A minibinder for Corynebacterium inositol-1-monophosphatase

This site on Corynebacterium inositol-1-monophosphatase mixes oily side chains with charged ones on a largely helical surface. A binder has to cover leucine, isoleucine, methionine and phenylalanine while accommodating the glutamates and arginines among them.

Target sequence: MDKNNFVSVDPQQLRDLARGWAREAAGLIQSRRAELSDGGDIRDHTKTKSTQVDPVTIVDMAAEEFIVGAIRSMRPDDGIIGEEGTNRASTSGVSWVIDPIDGTVNFIYGIPQYAVSVAAAVDGHVVAGAVINVVSGDLYSAAAGAGATVERSGKTIELKANPVEDLRLALVSTGFAYTPTRRAHQGAIVAQLLGTVRDIRRMGAAALDLCAVAEGRVDAYYEHGINSWDYAAGSLIASEAGAVVVTPPLTALGAEGNRTLACAPGIATEFLTLLEELGGAGTLPA

Starting binder, 92 residues: FFSGFTGPGGYEAMRKAIALMVNAEFLKELLEKKEKSEDEKNLIESLKKIIEILAEDLKEMPKYREILRKEVEKEAERTGSPAWKFLAKLLE

In silico complex, binder last:
Amino acid sequence: MDKNNFVSVDPQQLRDLARGWAREAAGLIQSRRAELSDGGDIRDHTKTKSTQVDPVTIVDMAAEEFIVGAIRSMRPDDGIIGEEGTNRASTSGVSWVIDPIDGTVNFIYGIPQYAVSVAAAVDGHVVAGAVINVVSGDLYSAAAGAGATVERSGKTIELKANPVEDLRLALVSTGFAYTPTRRAHQGAIVAQLLGTVRDIRRMGAAALDLCAVAEGRVDAYYEHGINSWDYAAGSLIASEAGAVVVTPPLTALGAEGNRTLACAPGIATEFLTLLEELGGAGTLPA
Amino acid sequence: FFSGFTGPGGYEAMRKAIALMVNAEFLKELLEKKEKSEDEKNLIESLKKIIEILAEDLKEMPKYREILRKEVEKEAERTGSPAWKFLAKLLE
């Protein structure tokens, strides 16, 4: 039961805030990345000490603090759950789950698939969210019960997961953790999937993979061991687009190795069954 | 510069300092644009408020605030930028 149905919380208003903050943070990220690639400032300048702050960490910290500052300015009583540990307790009952740069390796390499993710949660349930592809400017968003959209090239497009009903025709996206043990388990699952599905995509940003299910660019996505700030906004966007979505609770830690999944509805039963058979329904060890 | 951010609260202060310097440079870029959309004008105002909030956080960390103030004053003098001067004033 969404307690905010009564009086004080409007998911569409929270969605509009998430969209604006994601767009503004994307602008900051674009500006700082352009300076890094143009200025030739790719070397870390160790002052005379042993510590270095690499350029990616600088942009990530700045983007997170930018979003945190924007929330504090507009919604001072709201809580914050962030990737960089800028947590704040909520006194309003609303908490924001933020990831300033999802797809950090892609950001480093210049692959145009990295995103800002901003979600609003009430009582552990995501009620609004936005994900922006920083490079393309595509701005995905949803509010609980209102469906999902992308703003692209000045147009608003309603999103719907694909109607595919045959898993052998499904395009499946996934991602990989950082520990060799978990990656070995993930690799074993992928090896078996290749014999069954149409193809695999490993695009490098979980939030955008969830959005890709929502808009029908892939038919399913699964990954183990990602954090709530990676999936909070995208999971709402996918579910509001009609996908079957399975996530850990927002309180779960990525290190636990839990599964996040979004799937076109017509293949969901078969895909969930297959993943269970392959050892991918539960947690994967680190 | 960041080598001085050791000791109690140093990591938190370093995060704020990085964000302030990056946001000041972003503000500088926005102010230098000759033609600004309404969205860019609104972003400038939002960014000023964000910089104020982050600078206020450093009042609880006077050691680190002073380190940042010196660096920001150098940057304000070097560039002459209204953005860097704005941040320098907040850190006085």

The binder's first helix runs past target I58, M61, L28 and R32, and its second crosses target F66 toward R72. All structures and binding effects here are computed predictions, not laboratory measurements. Each mutant is built from and compared with the incumbent, the leading design at that point. Swaps are always in the binder.

1. Swapping R to W at position 15 and E to D at position 25, both in the first helix, is predicted to weaken binding. Binder R15 lies against target M61 and pairs with E65. Tryptophan keeps M61 and reaches V53, T57 and I58, but gives up the salt bridge, and binder Y11 loses M61. Binder D25 gains a salt bridge to target R32. The lost charge pair may outweigh the additions. The starting design stays.

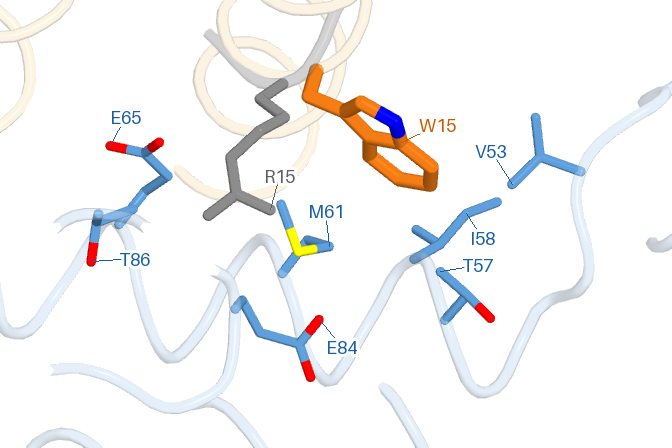
R to W at binder position 15 near target V53, I58, M61 and E65, with the old side chain gray, the new one orange and target residues blue. Each close-up shows one of several predicted models, with close polar atoms joined by dashes; the text goes by what most predictions agree on, which may be fewer bonds.

2. Summary for E to Q at position 25 with F to Y at position 26: a neutral change in predicted binding. Glutamine removes a negative charge near target E35 but only grazes R32. Tyrosine keeps the phenylalanine's contacts with target L28 and S31 and loses G27. An aromatic ring still covers the patch, which may explain the tolerance. Neither swap is kept.

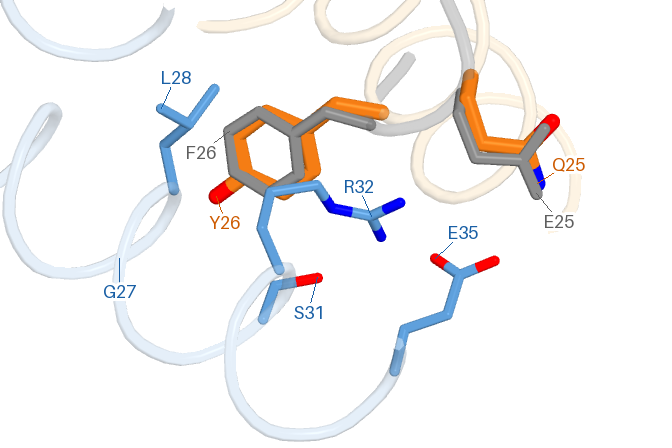
F to Y at binder position 26 and E to Q at 25, with target G27, L28, S31, R32 and E35.

3. The mutant with G to Q at position 4 shows no change in computed affinity. This loop position makes no lasting contact with the target as either residue, so the added amide apparently has nothing to work with. Glycine stays.

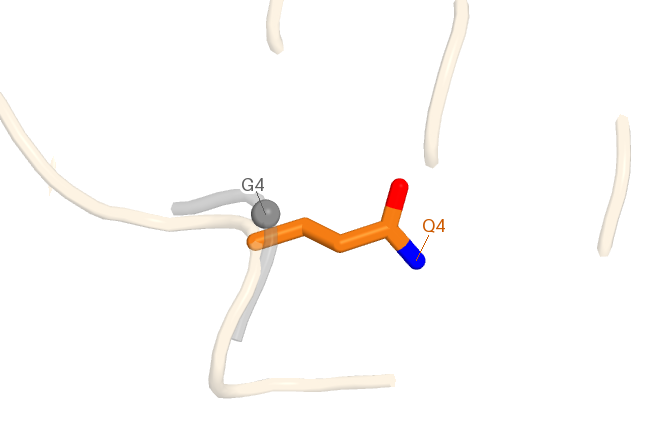
G to Q at binder position 4, with no target residue near enough to draw.

4. Were the binder to take on F to Q at position 1 and K to Y at position 16, the predicted result would be a large loss of binding. Position 1, in a loop, goes from no stable contact to brushing target Q52. In the first helix, K16 rests against target E65 and pairs with its charge, despite sitting near the positive R72. Tyrosine holds no contact there. That loss is the likelier cause, though the swaps are not tested separately. Both are dropped.

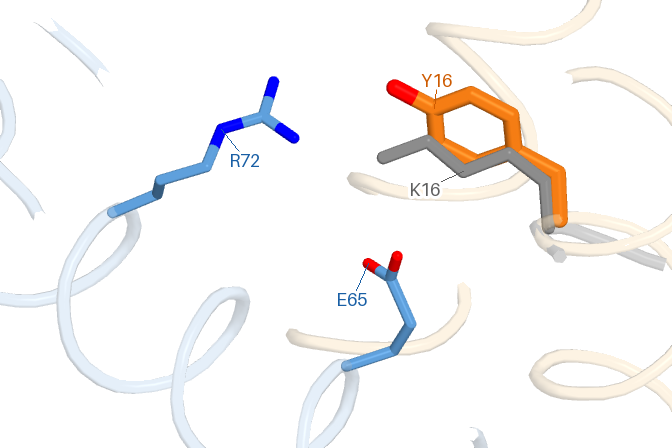
K to Y at binder position 16, with target E65 and R72.

5. Swapping M to L at position 14 and A to E at position 19 sharply weakens predicted binding. Binder M14 only skims target V53 and M61, while A19 sits against E65. The mutant cannot be placed reliably, so its contacts are unknown. Plausibly, a glutamate at 19 both crowds and repels target E65. The incumbent stands.

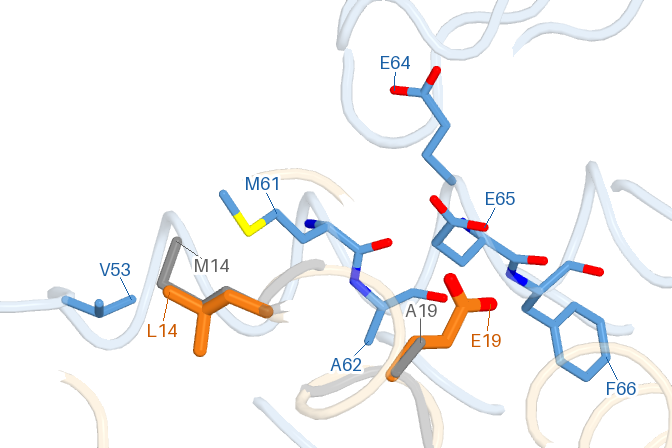
A to E at binder position 19 and M to L at 14, overlaid on the earlier design's pose, with target V53, M61 and E65.

6. Summary for E to D at position 25 alone: a predicted improvement. Glutamate leans against target R32, whereas the shorter aspartate forms a salt bridge with it, though target E35 remains close. Binder F2 also picks up target T51. The shorter side chain seems to position the charge better, and the result points to W15 as the liability in mutant 1. This design becomes the incumbent.

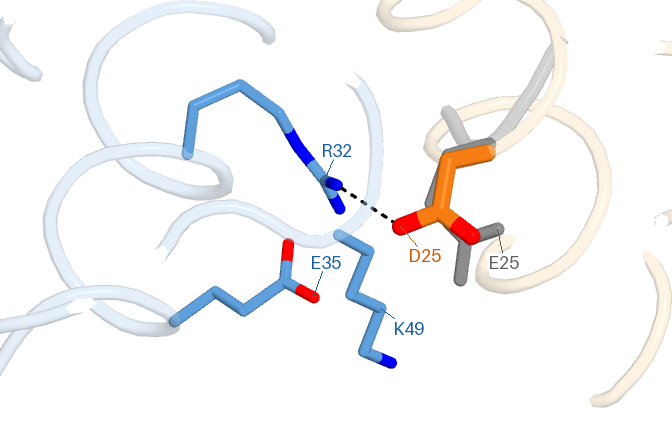
E to D at binder position 25, with target R32, E35 and K49.

7. The mutant with I to P at position 53 and D to Y at position 57 shows a large loss in computed affinity. In the incumbent's second helix, I53 lies against target R72 and S73, and D57 pairs with R72. No dependable binding arrangement emerges for the mutant. Proline can disrupt a helix and tyrosine cannot supply the negative charge, so either could be responsible. Neither is kept.

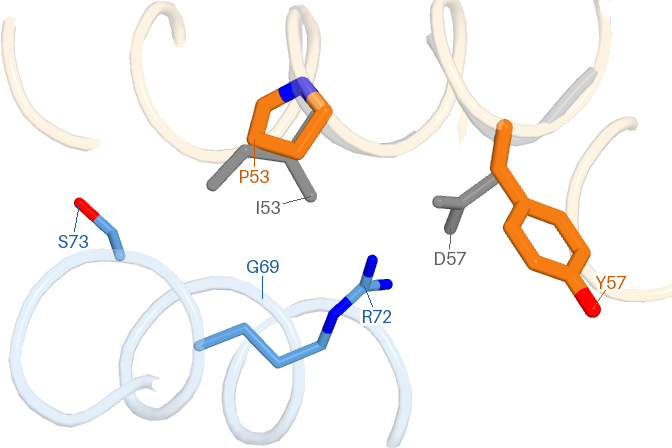
I to P at binder position 53 and D to Y at 57, overlaid on the earlier design's pose, with target G69, R72 and S73.

8. Were the binder to take on F to P at position 26, predicted binding would fall steeply. The F26 ring covers target G27, L28 and S31, and without it the binder's placement is uncertain. Proline removes both that broad surface and a backbone hydrogen-bond donor in the first helix, probably harming fit and fold together. Phenylalanine stays.

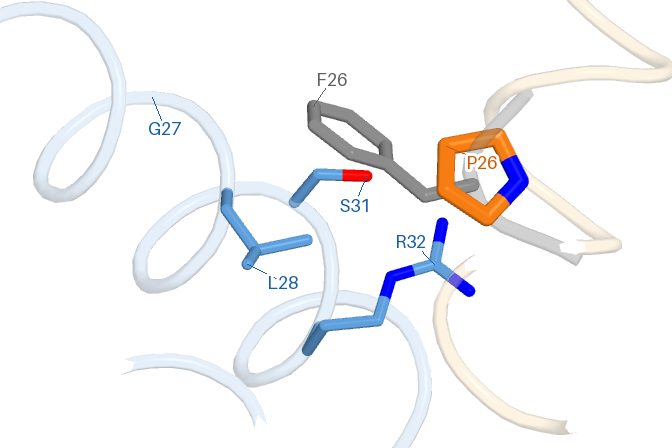
F to P at binder position 26, with target G27, L28, S31 and R32.

9. Swapping L to Y at position 43 greatly weakens predicted binding. Leucine, in the second helix, meets target E24 and F66. Tyrosine keeps both and adds a hydrogen bond to the E24 backbone, so the contacts do not explain the result. The ring may simply be too bulky. Leucine stays.

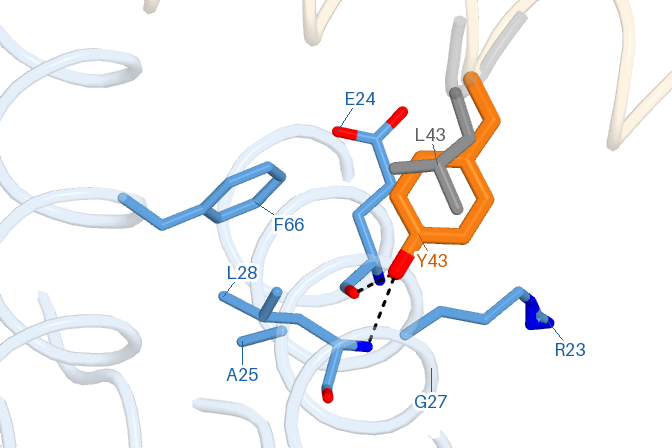
L to Y at binder position 43, with target E24, L28 and F66 among the neighbors.

10. Summary for I to V at position 18: no appreciable change in predicted binding. Both branched, nonpolar side chains reach target I58 from the first helix, so isoleucine's extra carbon appears dispensable. The incumbent keeps I18.

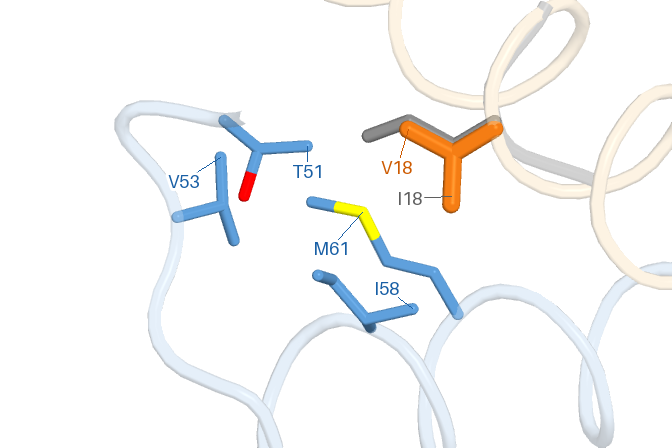
I to V at binder position 18, with target V53, I58 and M61.

11. The mutant with I to V at position 50 and L to H at position 54 shows a gain in computed affinity. Valine keeps the contacts with target F66, G69 and A70. Histidine stays against target E65 and adds a hydrogen bond to its backbone, which leucine's side chain cannot make. Binder S46 now meets target F66 too. The second helix may be seated more snugly, though the credit cannot be divided. Both swaps enter the incumbent.

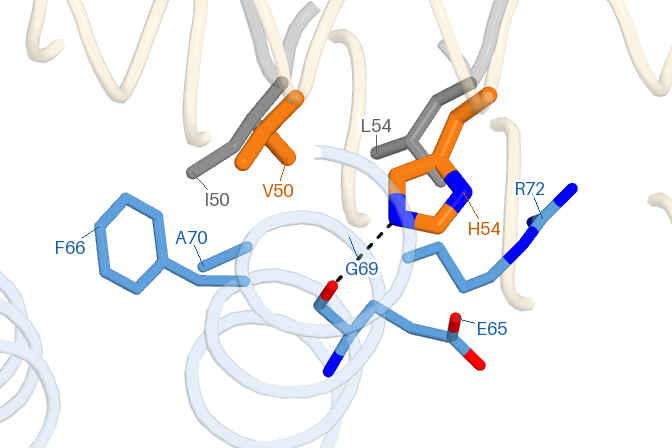
I to V at binder position 50 and L to H at 54, with target E65, F66, G69 and A70.

12. Were the binder to take on E to W at position 29, the predicted result would be a large loss of binding. This first-helix glutamate hydrogen-bonds to target S31 and forms a salt bridge with R32. Tryptophan makes only glancing contact with them, and binder S46 loses target F66. Bulk seems a poor substitute for matched polar groups here. Glutamate stays.

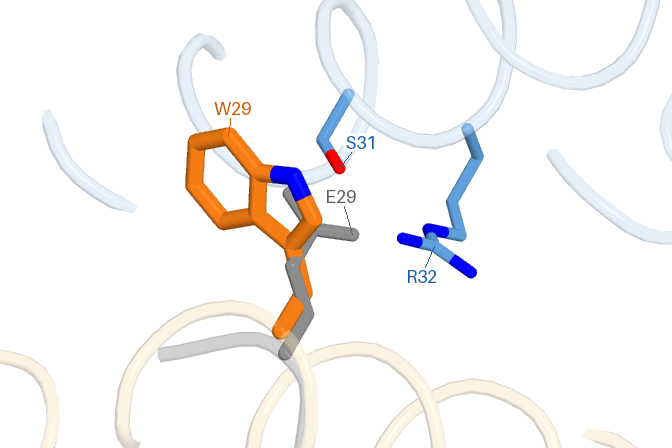
E to W at binder position 29, with target S31 and R32.

13. Swapping R to I at position 15 and F to M at position 26 weakens predicted binding. In this incumbent, binder R15 forms salt bridges with target E64 and E65 and a hydrogen bond to the E84 backbone. Isoleucine touches M61 and E65 but offers none of those polar links. Methionine keeps target L28, S31 and R32 but misses G27. Losing the arginine's charge is a likely cause, as in mutant 1, though M26 may contribute. Both are dropped.

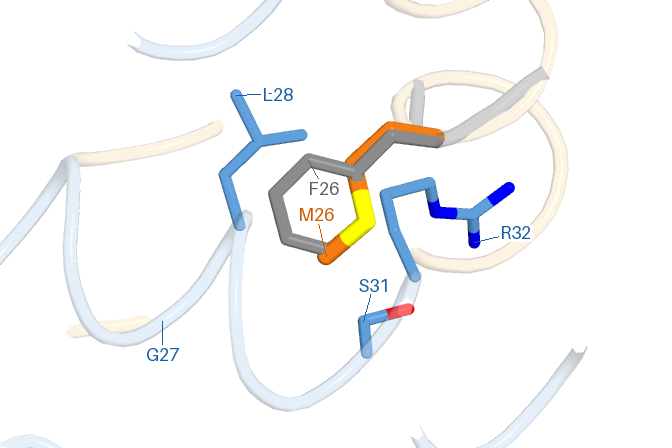
F to M at binder position 26, with target G27, L28, S31 and R32.

14. Summary for V to M at position 22 with V to I at position 50: a major predicted setback. Methionine keeps the valine's contacts with target R32 and A62 and extends to I58, while isoleucine meets the same F66, G69 and A70. Binder D25 gains contact with target R32, but binder S46 loses F66 and its hydrogen bond to E24. The larger side chains may prop the helices away from the surface. Both valines stay.

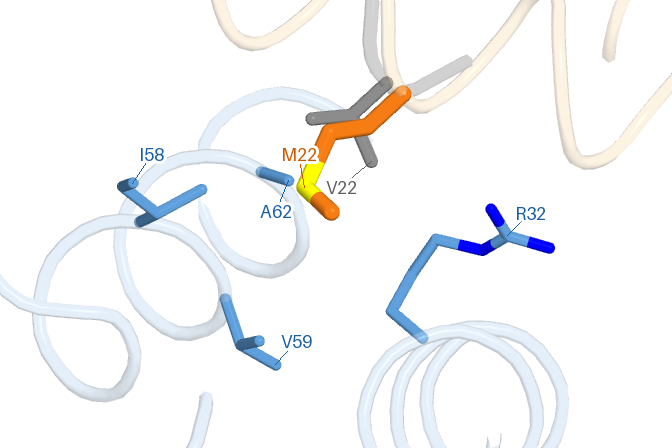
V to M at binder position 22, with target R32, I58, V59 and A62.

15. The mutant with Y to F at position 11 and I to Q at position 18 shows a large loss in computed affinity. Binder Y11 rests against target M61, but phenylalanine finds no stable partner. Glutamine still reaches target I58, now presenting a polar amide to an oily side chain. That mismatch would fit the tolerance of valine at 18, but the missing tyrosine hydroxyl could also matter. Neither swap is kept.

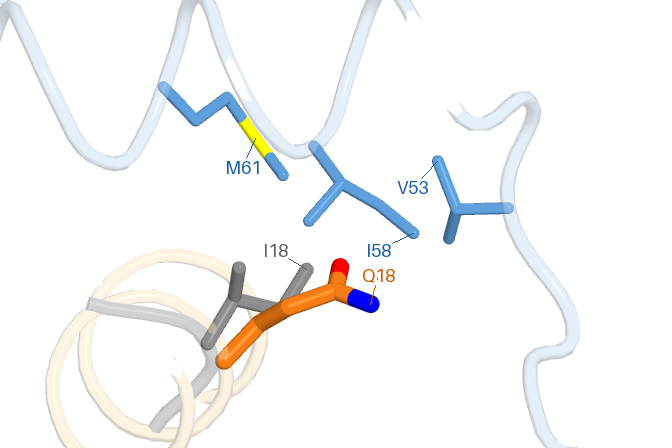
I to Q at binder position 18, with target V53, I58 and M61.

16. Were the binder to take on N to L at position 23 and S to T at position 46, predicted binding would improve. Asparagine, in the first helix, hardly reaches target L28, A62 and F66, whereas leucine settles against L28 and F66. Threonine keeps the serine's hydrogen bond to target E24 and its F66 contact, and fits more closely against E24. Together they seem to fill out the nonpolar patch, although binder Y11 loses target M61 and binder K16 loses its salt bridge to E65. Both swaps are kept.

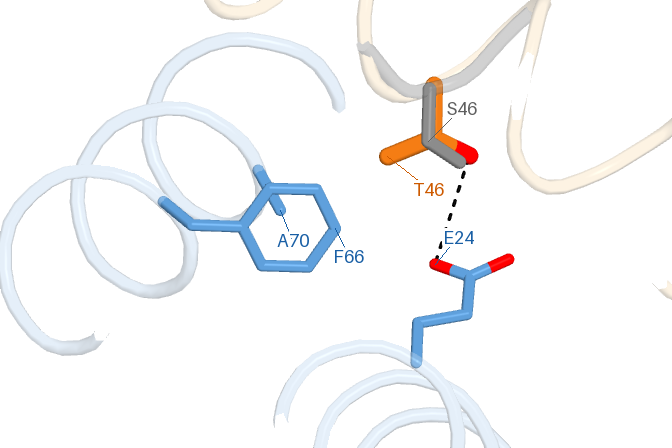
S to T at binder position 46, with target E24, F66 and A70.

Mutant 16 is the best design overall, carrying L23, D25, T46, V50 and H54. Its interface is modelled with confidence, and its predicted binding is far better than the starting design's.

Final binder: FFSGFTGPGGYEAMRKAIALMVLADFLKELLEKKEKSEDEKNLIETLKKVIEIHAEDLKEMPKYREILRKEVEKEAERTGSPAWKFLAKLLE

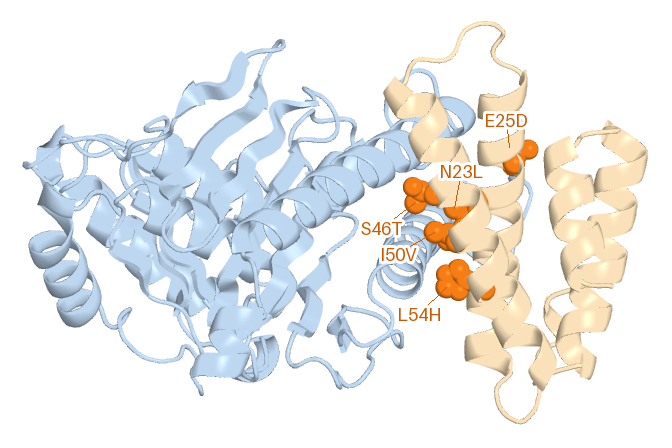
The final complex, with the target pale blue, the binder pale orange and side chains that differ from the start as orange spheres.

The predictions favor closely fitted nonpolar side chains around target L28 and F66: leucines at binder positions 23, 43 and 47, valine at 50, and threonine at 46, which also hydrogen-bonds to target E24. Along the first helix, they favor an aromatic ring at 26 over target L28 and S31, compact residues at 19 and 22, and isoleucine or valine at 18 against target I58.

Around this core, the favored design matches the target's polar groups. Binder D25 and E29 pair with target R32, D57 with R72, and R15 with E65, whose backbone also hydrogen-bonds to binder H54. The support is most direct for positions 25, 26, 29 and 43, where single swaps shift the prediction. The other preferences rest mainly on paired swaps or modelled contacts.

The predictions argue against proline in the contacting helices, an acid facing target E65, extra bulk at binder position 43 and probably 22, and trading charged partners for hydrophobic surface.